Designing a nanobody against a DUF4160 domain-containing protein

The target is a DUF4160 domain-containing protein from Bdellovibrionales.

Target sequence: MPTILLLANMIKITINPNDKHRFPHVHVLHSDKSALVSLKDFSILENSGFSEKTLKKVLKVLREEQDLLLEAWSEYNG

Starting nanobody, numbered sequentially along the chain: QVQLVESGGGLVQAGGSLRLSCAASGSISSAYQIGWYRQAPGKQRELVAAIFSGGTTDYADSVKGRFTLSRDNAKNTVYLQMNSLKPEDTAVYYCNVNSGRNYWGQGTQVTVSS

The two are predicted to dock like this:
Amino acid sequence: MPTILLLANMIKITINPNDKHRFPHVHVLHSDKSALVSLKDFSILENSGFSEKTLKKVLKVLREEQDLLLEAWSEYNG
Amino acid sequence: QVQLVESGGGLVQAGGSLRLSCAASGSISSAYQIGWYRQAPGKQRELVAAIFSGGTTDYADSVKGRFTLSRDNAKNTVYLQMNSLKPEDTAVYYCNVNSGRNYWGQGTQVTVSS
Repeated sequence: MPTILLLANMIKITINPNDKHRFPHVHVLHSDKSALVSLKDFSILENSGFSEKTLKKVLKVLREEQDLLLEAWSEYNG
Repeated sequence: QVQLVESGGGLVQAGGSLRLSCAASGSISSAYQIGWYRQAPGKQRELVAAIFSGGTTDYADSVKGRFTLSRDNAKNTVYLQMNSLKPEDTAVYYCNVNSGRNYWGQGTQVTVSS
């Protein structure tokens, strides 16, 4: 899965290619932690290991970079 | 293909300042992320500062308030202004452009003496 953004706390934002039949979403990855976040409404679809505080920070970046992430989603899944 | 060349590194006393430049051989306006990494001996390469395509910037906690990333799209150049330098900032600094494929410069050494 290509990494689209790397946050300075080393959290990766990735997109799974060839997934165009699902809602646009990103994977949030760090070490053994993972989360799945919808790009439509920024709901957290899955969370394994991330604290609420950390995900709140991640969600702020995802909202601010939504246009980039939707464009990247379309490039990999369109 | 993008080639990246860093400059502006050197030896500086603690408390001093340096400005790093990264010149790109082509347009970087379509990159997902552009930024600066550093690697000290025996440590993993770490992201220091980044700017995302939407304009959001992100900084490592250890440099926040001291380092400022900026870009000049007309010159295809990215800068890192480093103020209040500490010995812990000693590392090789690398420019990175991520457009789906990662491009790296060869790095510029920054040495901060106490």

All structures and changes in binding here are a computational model's predictions, not measurements.

1. With G55V in the binder's CDR2, predicted affinity falls sharply. Gly55 only grazes the target's Glu65, and the valine mutant cannot be placed reliably. A branched side chain may crowd the loop or restrict a backbone shape that glycine allows. The starting design remains the running best.

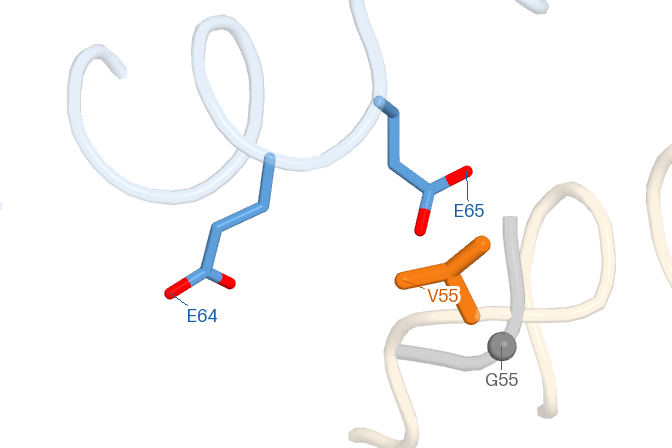
G55V laid onto the earlier pose near target Glu64 and Glu65, with the old side chain gray, the new one orange and target residues blue. Each close-up shows one of several predicted models, with close polar atoms joined by dashes; the text follows the consensus of the predictions, so the two can differ.

2. Q33K, in CDR1, makes predicted binding much weaker. Gln33 lies against Leu6, in a target strand, and hydrogen-bonds to its backbone. With lysine, the binding position becomes uncertain. A neutral amide plausibly suits this partly nonpolar spot better than a charge does.

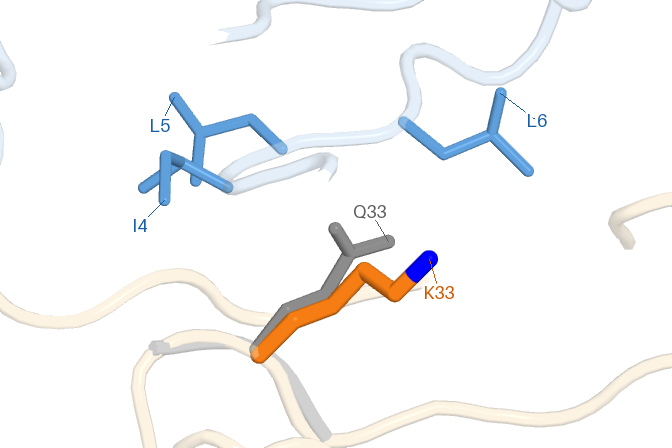
Q33K laid onto the earlier pose, with target Ile4, Leu5 and Leu6.

3. This mutant combines I34V (CDR1), G54R (CDR2) and N98H (CDR3), and predicted affinity rises. Arg54 keeps glycine's backbone hydrogen bond to target Glu65 and now rests against Glu65 and Asp67, an acidic patch that should suit a positive side chain. His98, like asparagine, bonds to the backbone of target Thr3, while position 34 makes no lasting contact. No edit can be credited alone, and all three enter the running best.

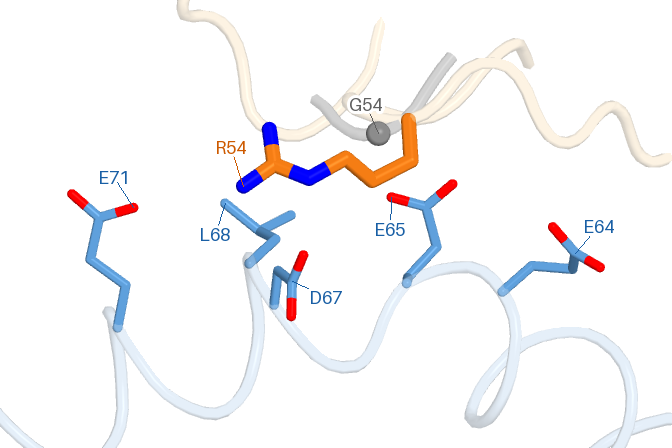
G54R with target Glu64, Glu65, Asp67, Leu68 and Glu71.

4. Predicted binding is weaker with R54G, H98N and G100R, two reversions plus a new CDR3 arginine. Arg100 forms salt bridges to target Glu71 and Glu75, where glycine had no stable contact. However, position 54 loses Glu65 and Asp67, and backbone bonds shift by one target residue: position 54's to Glu64 and position 98's to Ile4. New salt bridges do not guarantee a better interface.

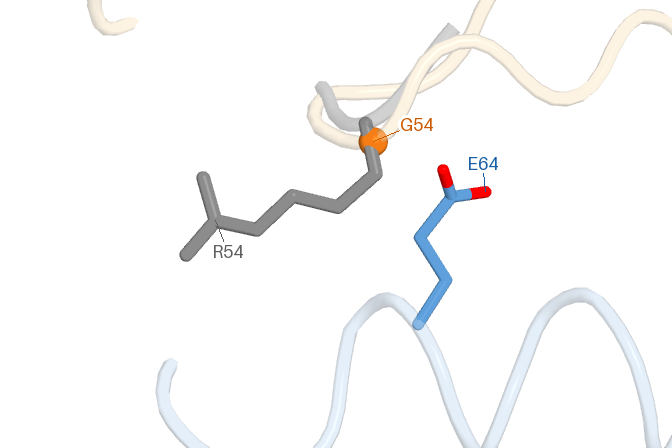
R54G with target Glu64, the old binder laid onto the new pose.

5. Q33I, F52M and S53D together bring a large fall in predicted affinity. No dependable complex emerges. Isoleucine cannot reproduce Gln33's side-chain bond to the target's Leu6 backbone, and aspartate puts a negative charge where CDR2's Ser53 meets target Glu65 and Leu68. Methionine replaces a ring that touches target Leu5, Leu7, Val61 and Glu65. The three effects cannot be separated here.

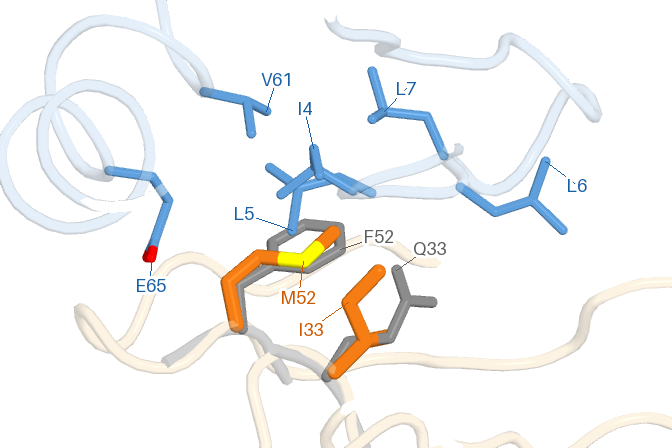
F52M and Q33I laid onto the earlier pose, with target Ile4, Leu5, Leu6, Leu7, Val61 and Glu65.

6. With F52M alone, predicted binding is stronger. Met52 keeps the contacts with target Leu5, Val61 and Glu65 but gives up Leu7. The contacts do not explain the gain, though a flexible chain may fit between strand and helix more comfortably than a ring. The previous loss therefore probably involves Q33I, S53D or both. F52M joins the running best.

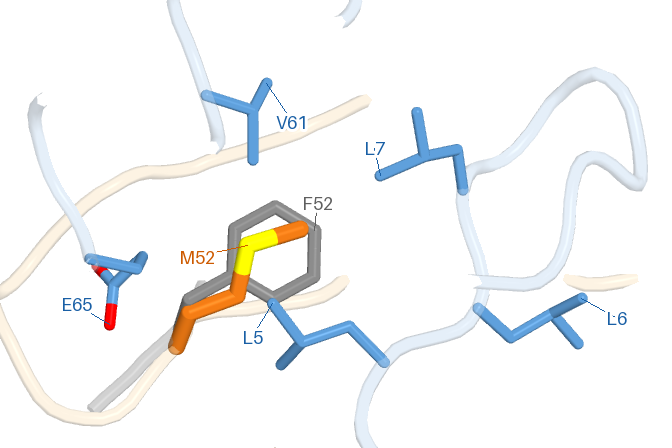
F52M with target Leu5, Leu6, Leu7, Val61 and Glu65.

7. Under Y32P, D58R and H98Y, predicted affinity falls steeply. One contact residue changes in each CDR: Tyr32 lies against target Ile4 and Leu68, while Asp58 and His98 bond to the target backbone at Ala8 and Thr3. The mutant has no trustworthy placement, and any of these edits could be responsible.

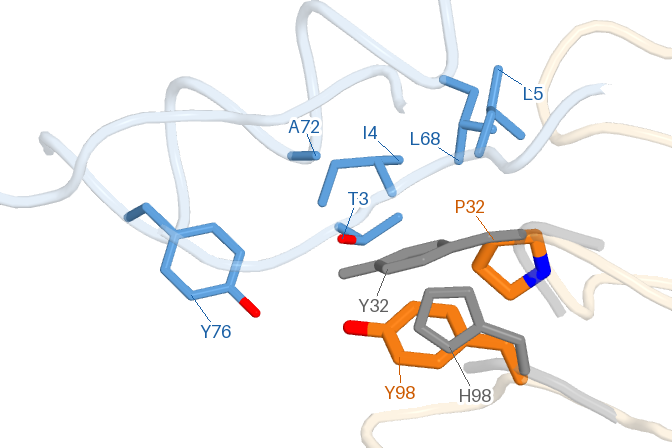
Y32P and H98Y laid onto the earlier pose, with target Thr3, Ile4, Leu5, Leu68, Ala72 and Tyr76.

8. Y59F (CDR2), R101G and N102D (both CDR3) give stronger predicted binding. Position 59 only brushes target Ala8 with either ring, and positions 101 and 102 have no lasting target contact before or after. The cause may be indirect, such as a change in loop shape. This mutant becomes the running best.

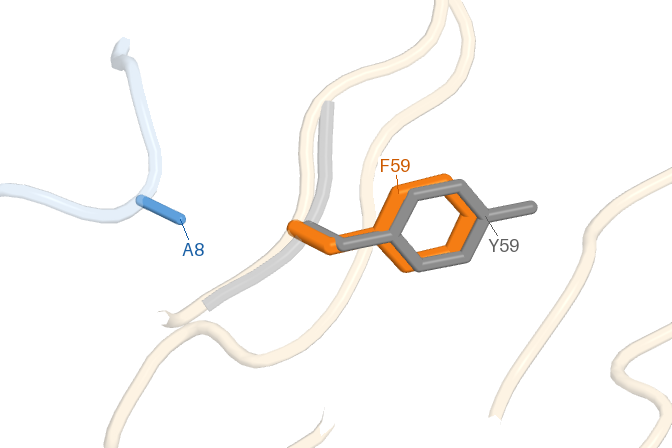
Y59F with target Ala8.

9. Predicted affinity falls with G55A. In the running best, Gly55 makes a backbone hydrogen bond to target Glu65, whereas alanine only skims that residue. Small nonpolar contacts gained elsewhere do not compensate. Taken with G55V, this suggests that the loop has little tolerance for a side chain here.

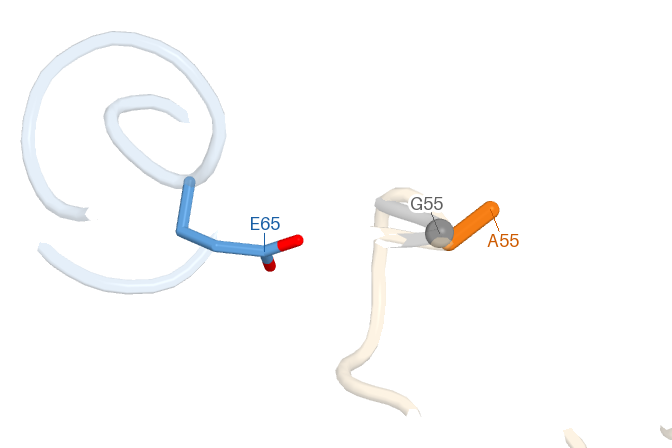
G55A with target Glu65.

10. The edits Y32F, S53W and F59A leave predicted binding far weaker. Phe32 still meets target Ile4 and Leu68, but loses Ala72 and has no hydroxyl for tyrosine's bond to Glu75. Trp53 touches target Asp67 and Leu68 but loses serine's backbone bond to Glu65. Position 59 stays marginal. The two lost hydrogen bonds are plausible causes, though neither is isolated.

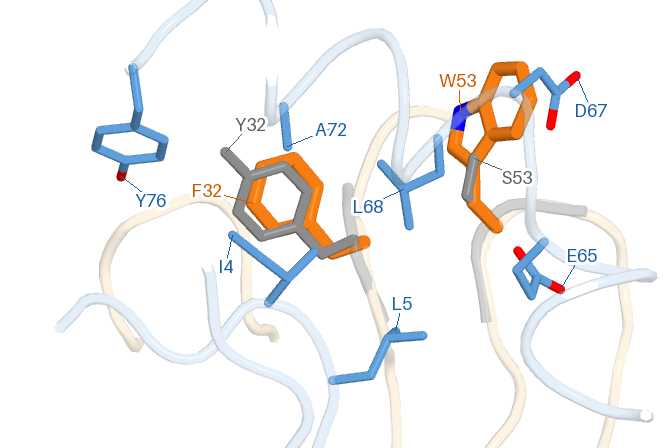
Y32F and S53W with target Ile4, Leu5, Glu65, Asp67, Leu68, Ala72 and Tyr76.

11. Y32P by itself causes a large fall in predicted affinity. Tyr32 spans from Ile4 on the target's strand to helical Leu68, Ala72 and Glu75, and proline retains only Leu68. Binder Ser53 also loses its bond to target Glu65. This edit alone could account for the loss in mutant 7.

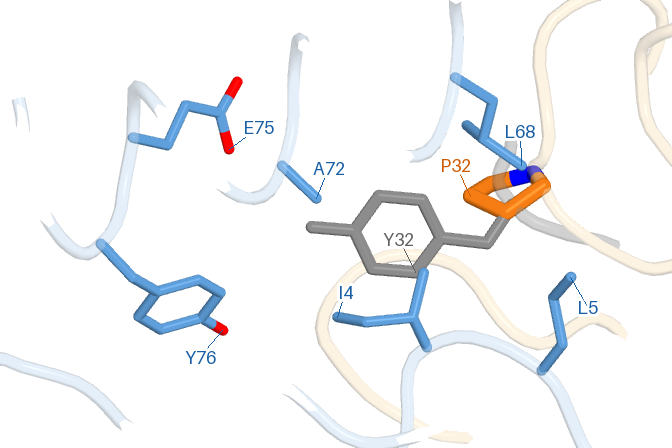
Y32P with target Ile4, Leu5, Leu68, Ala72, Glu75 and Tyr76.

12. With H98W, predicted binding is weaker. Tryptophan keeps histidine's bond to the target's Thr3 backbone, adds one to Ile4's and leans against Thr3. Meanwhile, binder Tyr32 loses target Ala72. The larger ring may gain locally while disturbing the fit nearby.

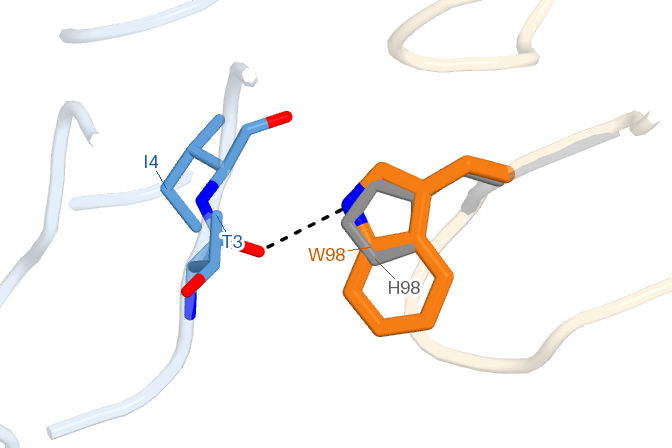
H98W with target Thr3 and Ile4.

13. Three CDR2 edits, M52L, R54H and T56H, make predicted affinity fall sharply. The model finds no reliable arrangement. Leucine is branched where Met52 is slender, and histidine lacks Arg54's reach and dependable charge. Thr56 touches target Val61 and hydrogen-bonds to Glu64 and Glu65, a network a ring may struggle to reproduce. Each edit's share is unknown.

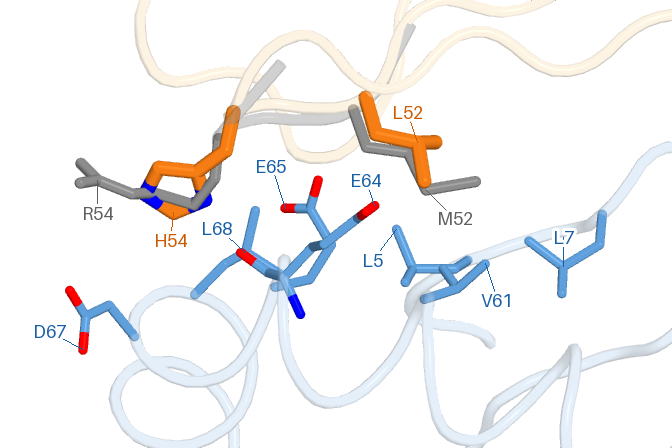
R54H and M52L with target Leu5, Leu7, Val61, Glu64, Glu65, Asp67 and Leu68.

14. Predicted binding is much weaker with Y32G. Glycine keeps none of tyrosine's contacts with target Ile4, Leu68, Ala72 and Glu75, and binder Ser53 again loses its bond to Glu65. Since both flexible glycine and rigid proline do poorly, the missing tyrosine side chain is the likely common cause.

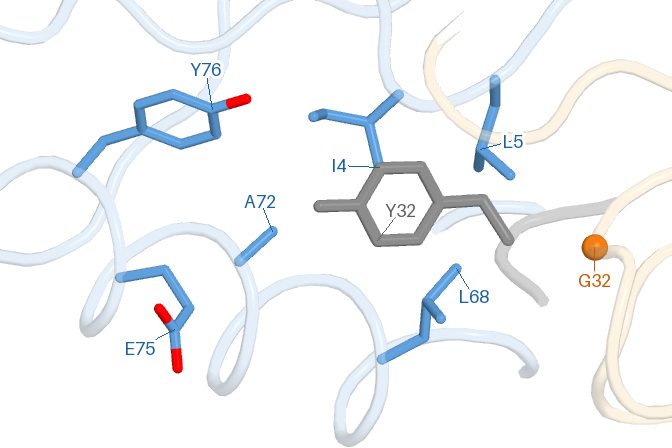
Y32G with target Ile4, Leu5, Leu68, Ala72, Glu75 and Tyr76.

15. Combining Y32I, R54S and F59L lowers predicted affinity greatly. The mutant's position on the target is unresolved. Isoleucine is nonpolar but lacks Tyr32's length and hydroxyl, and serine is probably too short to cover target Glu65 and Asp67 as Arg54 does. Phe59 has little contact to lose, so the first two edits are likelier causes.

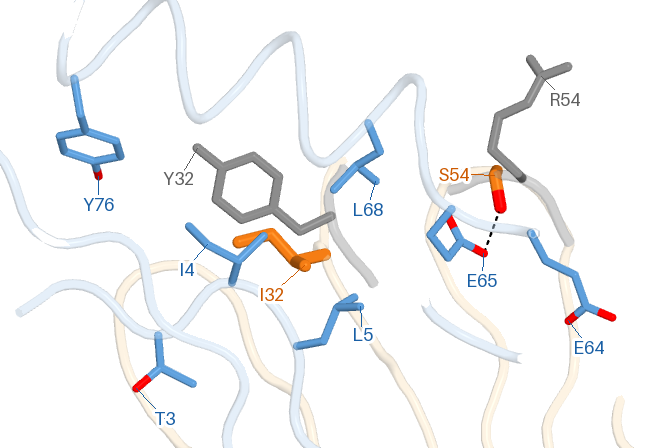
Y32I and R54S with target Thr3, Ile4, Leu5, Glu64, Glu65, Leu68 and Tyr76.

16. M52F, T56S and S99L yield far weaker predicted binding. Phe52 regains target Leu7, but this edit reverses the favorable change of mutant 6. Ser56, lacking threonine's methyl, keeps a side-chain bond to target Glu65 yet loses the Val61 contact, the Glu64 bond and the backbone bond to Glu65. Position 99 in CDR3 has no stable contact either way. Both CDR2 edits may contribute.

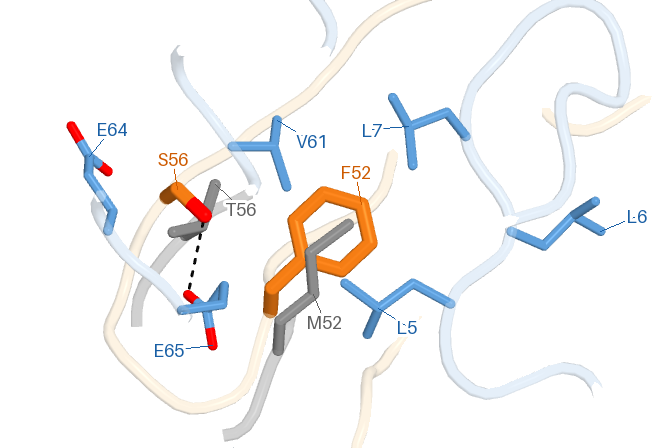
M52F and T56S with target Leu5, Leu6, Leu7, Val61, Glu64 and Glu65.

The best design overall is mutant 8, which carries I34V, F52M, G54R, Y59F, N98H, R101G and N102D. Its predicted binding is much stronger than the starting design's, and its interface is modelled with confidence.

Final sequence: QVQLVESGGGLVQAGGSLRLSCAASGSISSAYQVGWYRQAPGKQRELVAAIMSRGTTDFADSVKGRFTLSRDNAKNTVYLQMNSLKPEDTAVYYCNVHSGGDYWGQGTQVTVSS

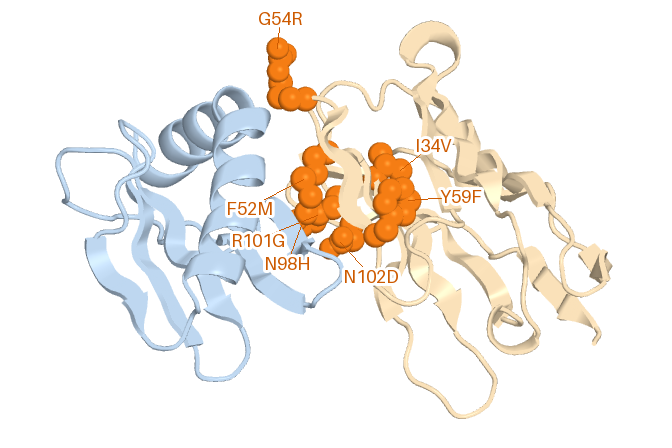
The final complex, target pale blue and binder pale orange, with side chains that differ from the start as orange spheres.

The predictions favor a binder that grips both the target's Thr3 to Ala8 segment and its helical surface from Val61 to Glu75. Binder position 32 does best as tyrosine, whose ring covers nonpolar target residues while its hydroxyl reaches Glu75. Binder Gln33, Asp58 and His98 supply hydrogen bonds to the target backbone, and framework Leu47 covers target Leu6 and Ala8.

In CDR2, the predictions favor flexible, nonpolar methionine at 52, followed by Ser53, Arg54, Gly55 and Thr56, all of which bond to target Glu65 through their backbones. Support for the side chains at 53, 54, 56 and 58 comes only from combined edits. The predictions argue against removing Tyr32, placing lysine at 33, adding a side chain at 55 or enlarging 98 to tryptophan.